# Changes to a minibinder against bacterial cytidine deaminase

Target, cytidine deaminase: MGLKMAKPSLMTASPKKALSKELMKRVKSAVRFSYAPYSKILVSAGLYCASGKIYTGVNIENSSYSLTMCAERIALFKAVSEGEKKFRLLLLYSPQLNFIMPCGACLQVLSEFAPDIIIVLMNENDELKFYPIKTLLTKPFTLPYNDNHVV

Starting minibinder, 72 residues: DEERVRRARADLVSADDPFDAVARNHSAIGLVSEEDQQRIYAALLGVLSGEPGDTEAERIASFHRSIAEILQ

A model of the two together, with the target as the first chain:
Amino acid sequence: MGLKMAKPSLMTASPKKALSKELMKRVKSAVRFSYAPYSKILVSAGLYCASGKIYTGVNIENSSYSLTMCAERIALFKAVSEGEKKFRLLLLYSPQLNFIMPCGACLQVLSEFAPDIIIVLMNENDELKFYPIKTLLTKPFTLPYNDNHVV
Amino acid sequence: DEERVRRARADLVSADDPFDAVARNHSAIGLVSEEDQQRIYAALLGVLSGEPGDTEAERIASFHRSIAEILQ
């Protein structure tokens, strides 16, 4: 049986790589703004919304470690504060860690707003791994509100 | 399991919104090999890109064709 499919060539030659290249480029560019004096681990995130807008974030550490803000949380909160409601992909990158995973706290935060998001991990060689958030946090914490929780 | 994958394939190759279809078929997608799962998600990234002048419908049709090849 053949070792390759002809269909991948359609994807490699098309401008759709330019759009996904923009997400990757912005995430790689943003990482230099990470504030990580304690861990020395730089992380950046790119959040692609259903609106087509991209929001970036970087980790911002604090000497009181519980106040540290992860890159994905910053990207998410920027988007939410600008009225975004539906999120499609979250790209995570670190130049020091191969395919860095979100921690459980950040998965919980993401699950609140984006229960169907695809988490995309990128390494320094632009290789990608894909995880639906549901495979990383299968039973997120939720509160059993009455039918009027929004009130 | 084979029936669940077949139903998921049928849904995915005809879905108007590939992201929603992948979300609702999450469990069935988990039954295929990890390599094929990654190929499905990579095809989903392709929906965000397209050739110059591609409509959203054309990008979605490309996704449908990719799924049909992956989940034969």

The site is a patch of target strands carrying Tyr48, Leu89, Ile118, Phe130 and Pro132, bordered by charged Lys86, Arg88, Asp116 and Lys134. The binder's third helix lays Tyr41, Ala42, Leu45 and Leu48 across the hydrophobic part. Its second helix sets Phe19 against target Arg88 and Leu89, while binder Asp17 and Asp20 form salt bridges with target Arg88 and Lys86, respectively.

All structures and binding effects here are computed, not measured in a laboratory.

## L44V

With L44V, the binder is more likely to bind than the starting design, by the model. Leu44, in the third helix, only grazes target Ile118, whereas valine rests against it. The shorter, branched side chain may fit this spot more neatly, although binder Leu48 loses its contact with target Leu89. This design becomes the current lead.

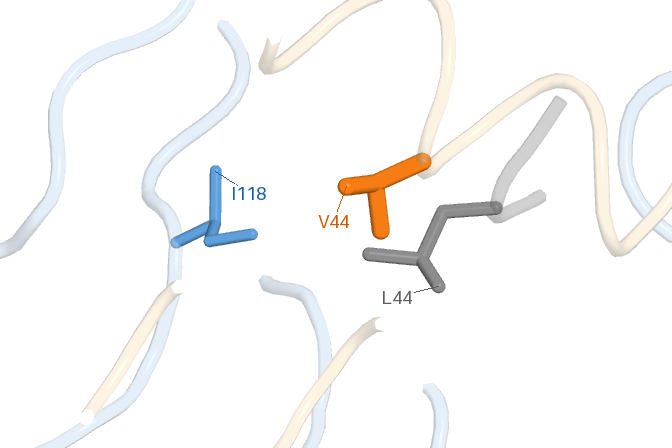
L44V beside target Ile118, with the old side chain in gray, the new one in orange and the target in blue. Only one of the repeated predictions is pictured each time, with dashes for its possible hydrogen bonds; the description keeps to bonds found in a majority of the models.

## F19E and A42L

Together, F19E and A42L score far below the current lead, and the model finds no reliable placement for the binder. A carboxylate probably suits target Leu89 poorly compared with a phenyl ring, even with Arg88 nearby. Leucine may also crowd target Phe130 where alanine fits, but the two effects cannot be separated.

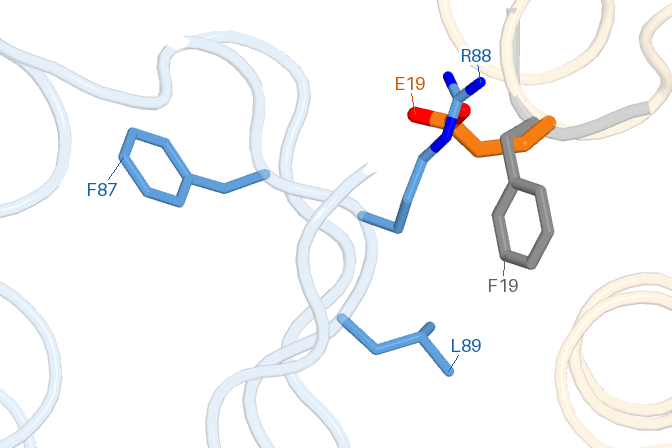
F19E laid onto the earlier pose, near target Phe87, Arg88 and Leu89.

## Y41D

Y41D is predicted to be very harmful. In the current lead, binder Tyr41 spans target Ile118, Phe130 and Pro132; with aspartate, no convincing complex forms. A short, charged side chain presumably cannot cover this nonpolar surface and is costly to bury there.

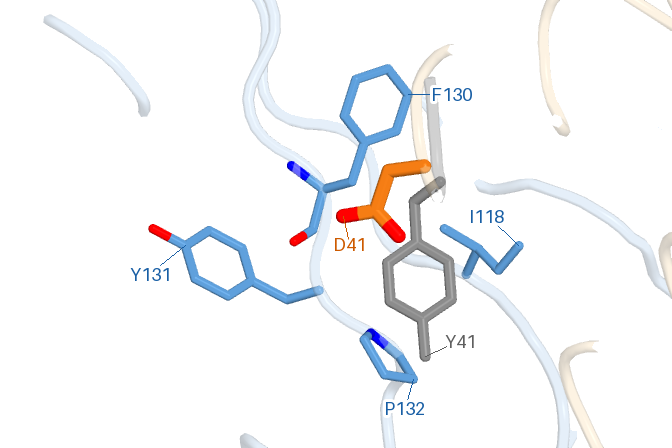
Y41D on the earlier pose, with target Ile118, Phe130 and Pro132.

## F19D

F19D alone underperforms badly in silico. The ring that lies against target Arg88 and Leu89 is gone, and the binder's position becomes uncertain. An opposite charge near the arginine is apparently no substitute for hydrophobic packing.

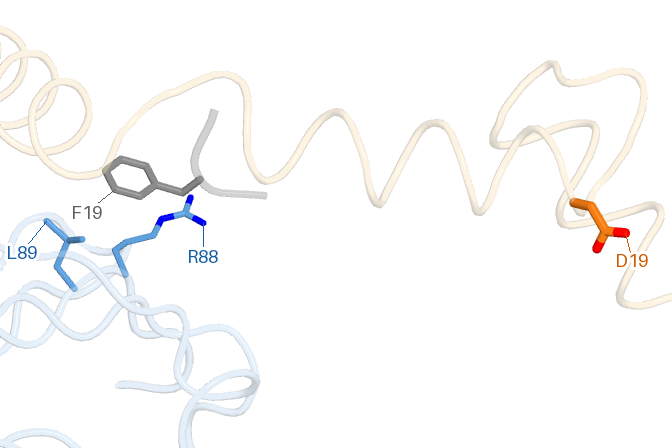
F19D on the earlier pose, beside target Arg88 and Leu89.

## D17L and D20F

The design with D17L and D20F comes out far behind in the prediction. In the current lead, binder Asp17 reaches from a loop to target Arg88, and binder Asp20 pairs with both Lys86 and Arg88. Hydrophobic replacements cannot form these salt bridges, which may explain why no dependable pose emerges.

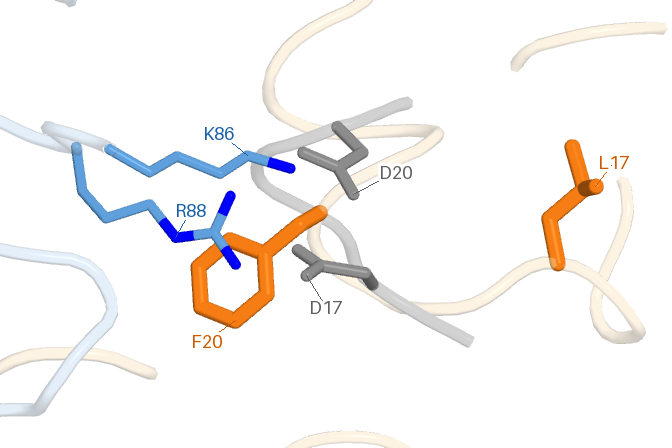
D17L and D20F on the earlier pose, with target Lys86 and Arg88.

## G53N

G53N is predicted to be harmless, scoring about level with the current lead. The binder's loop glycine has no lasting target contact, and asparagine merely brushes target Pro15 as the pose shifts. So light a touch seems to add little, and the change is not kept.

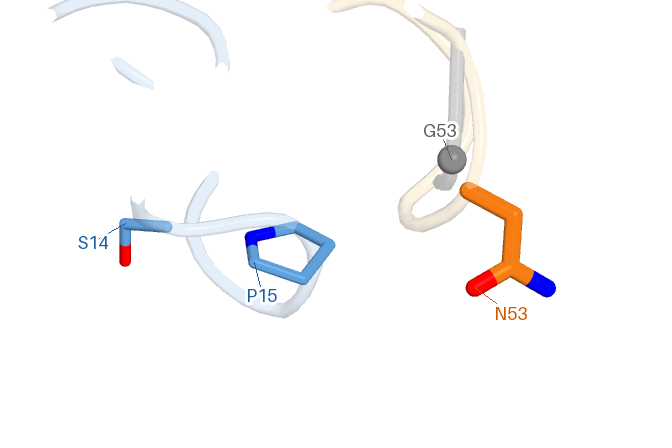
G53N near target Ser14 and Pro15.

## D20A and S49L

By the model, D20A with S49L is much less likely to bind. Alanine removes salt bridges to target Lys86 and Arg88, while leucine adds bulk where a loop serine skims target Lys17 and Ser20. The binder cannot be placed with confidence, and either change could be responsible.

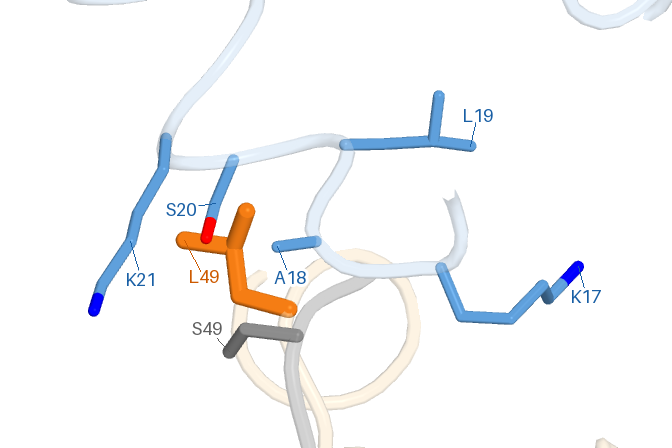
S49L on the earlier pose, alongside target Lys17 through Lys21.

## L45A and P52A

L45A with P52A outperforms the current lead in silico. Binder Leu45 lies against target Ser20 and Phe130, whereas Ala45 meets Leu89 and Phe130 in a shifted pose. In the binder's loop, Ala52 gives up proline's faint contact with target Ser14.

Elsewhere, binder Phe19 gains target Ile118, binder Leu48 regains target Leu89, and binder Gly46 makes a backbone-to-backbone hydrogen bond with target Ala18. A smaller residue at 45 may let the helix settle closer, though neither change is tested alone. Both join L44V in the current lead.

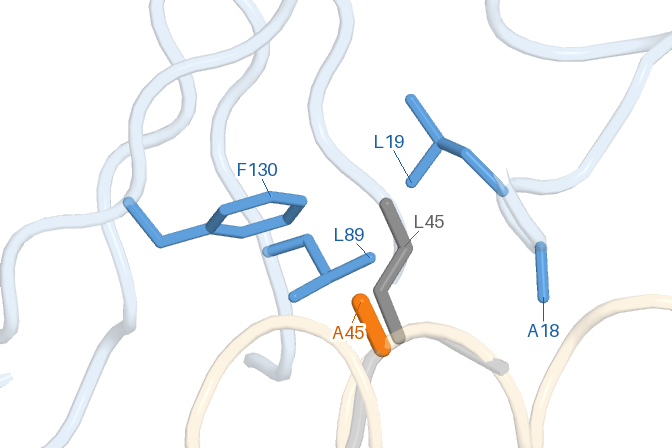
L45A with the old binder laid onto the new pose, among target Ala18, Leu19, Leu89 and Phe130.

## A23Y

A23Y scores below the current lead. Ala23, in the binder's second helix, sits against target Asp116; tyrosine keeps that contact and adds target Lys134. The contacts alone do not explain the decline.

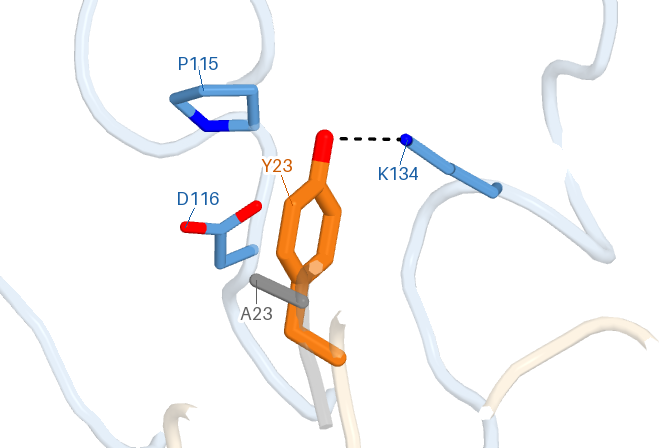
A23Y with target Pro115, Asp116 and Lys134.

## V44A and A45Y

Combining V44A and A45Y is predicted to be harmful. Binder Ala44 loses valine's now light contact with target Ile118. Binder Tyr45 hydrogen-bonds to the backbone of target Ser20 and presses against Ser20, Leu89, Leu128 and Phe130.

The pose moves, bringing binder Leu48 onto target Leu19 and Ser20, but parting binder Phe19, Gly46 and Ser49 from target Ile118, Ala18 and Leu19, respectively. The large ring may gain its contacts at the expense of the overall fit, although V44A could contribute.

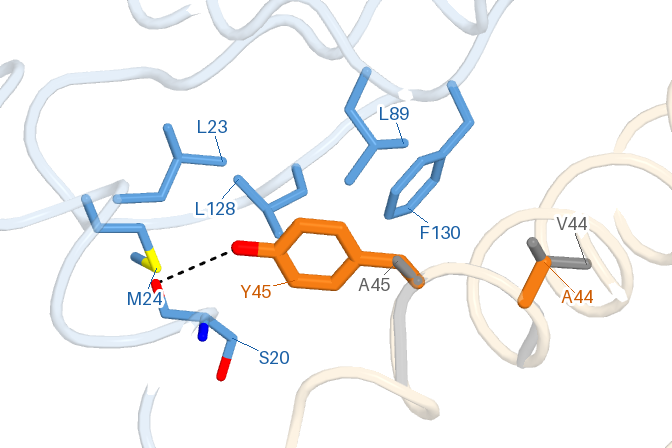
V44A and A45Y with the old binder on the new pose, near target Ser20, Leu89, Leu128 and Phe130.

## F19V and D20H

F19V with D20H falls far behind in the prediction. In a shifted pose, valine meets target Asp116 instead of Arg88, Leu89 and Ile118, and histidine finds no steady partner in place of the salt bridges. Binder Asp17 loses its salt bridge too, and binder Ala23 and Gln38 lose their packing. A new hydrogen bond from the backbone of binder Leu48 to target Arg88 apparently cannot compensate.

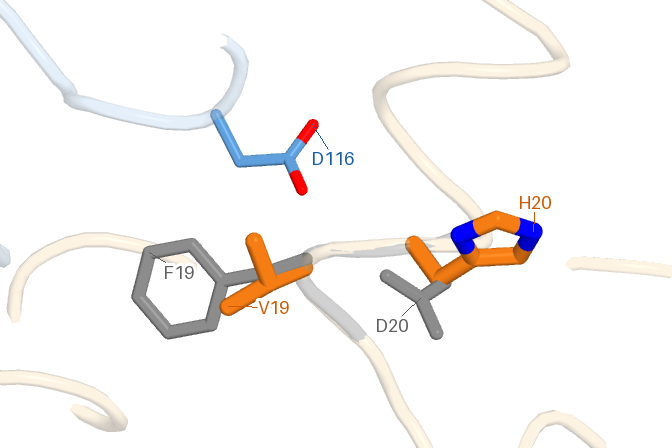
F19V and D20H with the old binder on the new pose, beside target Asp116.

## Y41V and A42K

The model rates Y41V with A42K far less likely to bind and gives it no trustworthy pose. Valine is hydrophobic but probably too short to cover target Ile118, Phe130 and Pro132 as tyrosine does. Lysine puts length and charge where alanine meets target Phe130, so either change may matter.

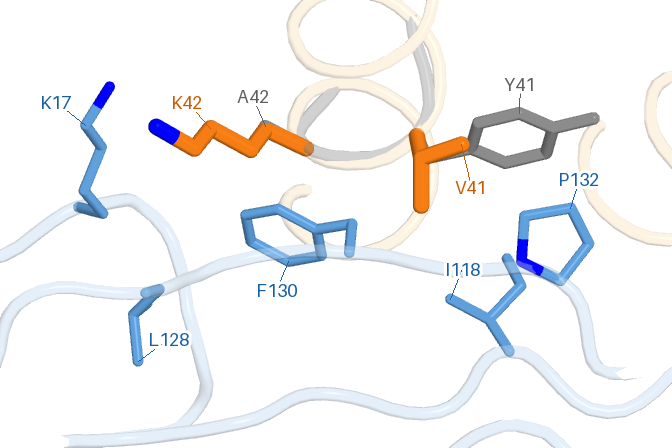
Y41V and A42K on the earlier pose, with target Ile118, Leu128, Phe130 and Pro132.

## D17N and L48M

In silico, D17N with L48M underperforms the current lead. Neutral asparagine reduces the salt bridge with target Arg88 to a glancing contact. Methionine retains leucine's packing against target Tyr48 and Leu89, while binder Ser49 loses target Leu19. The missing charge is a plausible cause, but it is not isolated.

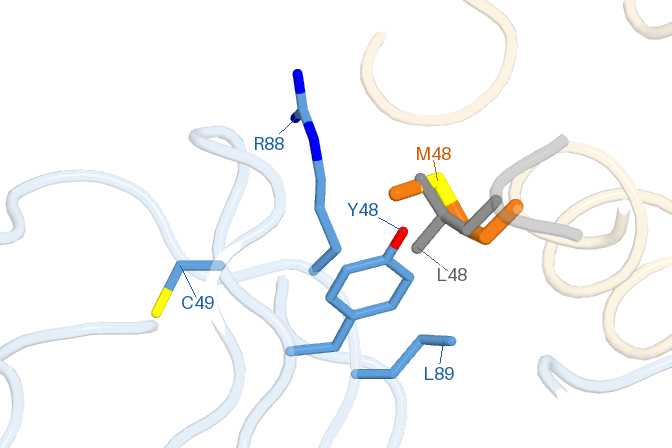
L48M among target Tyr48, Cys49, Arg88 and Leu89.

## F19N

F19N scores far below the current lead. Asparagine trades the ring's packing for a hydrogen bond to the backbone of target Asp116. As the binder shifts, its His26 reaches target Thr135 and its Leu48 reaches target Ile118, but its Asp17 and Asp20 lose their salt bridges. This suggests that the ring also helps position the neighboring acids.

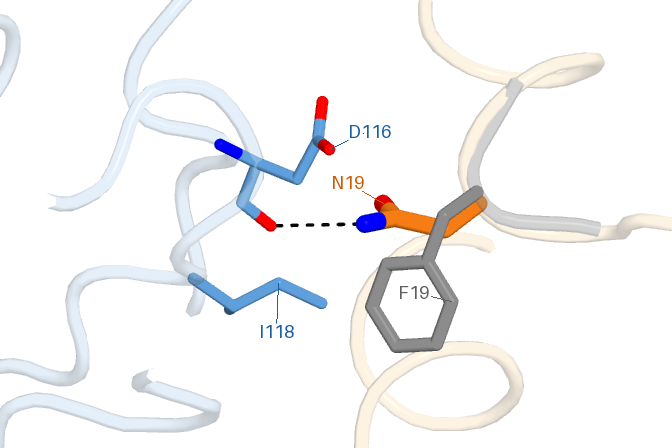
F19N with the old binder on the new pose, near target Asp116 and Ile118.

## G30A and E35D

G30A with E35D comes out ahead in the prediction. Neither position, in the binder's second and third helices respectively, holds a steady target contact before or after, so the contacts offer no explanation. Alanine may stabilize the helix relative to glycine, but that is conjecture. Both changes enter the current lead.

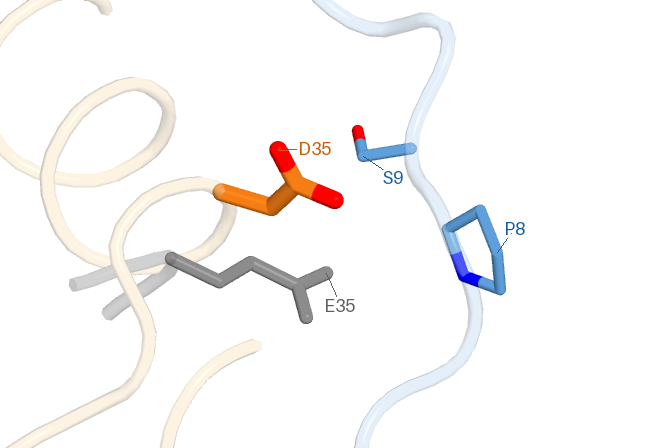
E35D with target Pro8 and Ser9.

## F19L

F19L is predicted to be strongly harmful. Leucine keeps contact with target Ile118 but exchanges Arg88 and Leu89 for Asp116. The pose shifts, and binder Asp17 and Asp20 again lose their salt bridges. Hydrophobicity alone seems insufficient without the ring's reach and flat face.

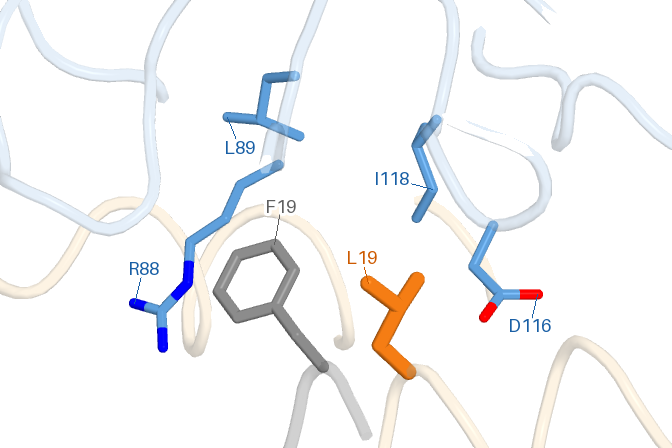
F19L among target Arg88, Leu89, Asp116 and Ile118.

## The final design

The best design carries G30A, E35D, L44V, L45A and P52A. It scores far above the start, with a confidently predicted interface.

Final sequence: DEERVRRARADLVSADDPFDAVARNHSAIALVSEDDQQRIYAAVAGVLSGEAGDTEAERIASFHRSIAEILQ

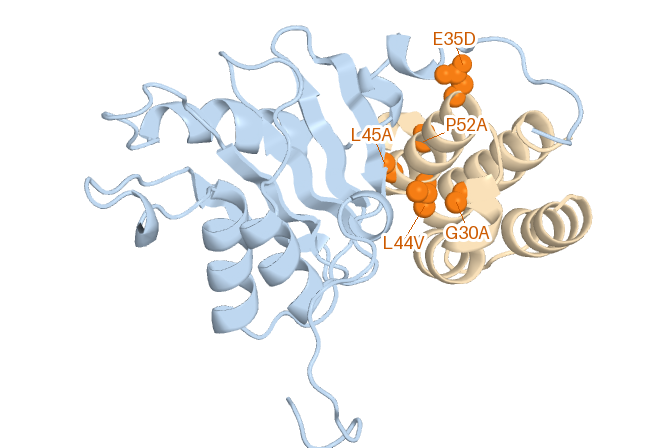
The final complex, with the target pale blue, the binder pale orange and side chains that differ from the start as orange spheres.

## What this target wants from a binder

The predictions favor two aromatic anchors: binder Phe19 against target Arg88, Leu89 and Ile118, and binder Tyr41 across target Ile118, Phe130 and Pro132. They also favor aspartates at binder positions 17 and 20, facing target Arg88 and Lys86, although these are only tested in paired changes.

Along the binder's third helix, compact side chains appear preferable: valine at 44 against target Ile118 and, on paired evidence, alanine at 42 and 45 against target Phe130. In the final model, binder Gln38 and Gly46 hydrogen-bond to the target backbone at Phe130 and Ala18. Binder Leu48 covers target Tyr48, Arg88 and Leu89, and binder Glu51 forms a salt bridge with target Lys21.

The predictions argue against smaller or charged replacements for either anchor, against neutralizing the two aspartates, and against tyrosine at binder position 23 or, less certainly, 45. They favor preserving the fit of the whole interface over adding contacts at a single position.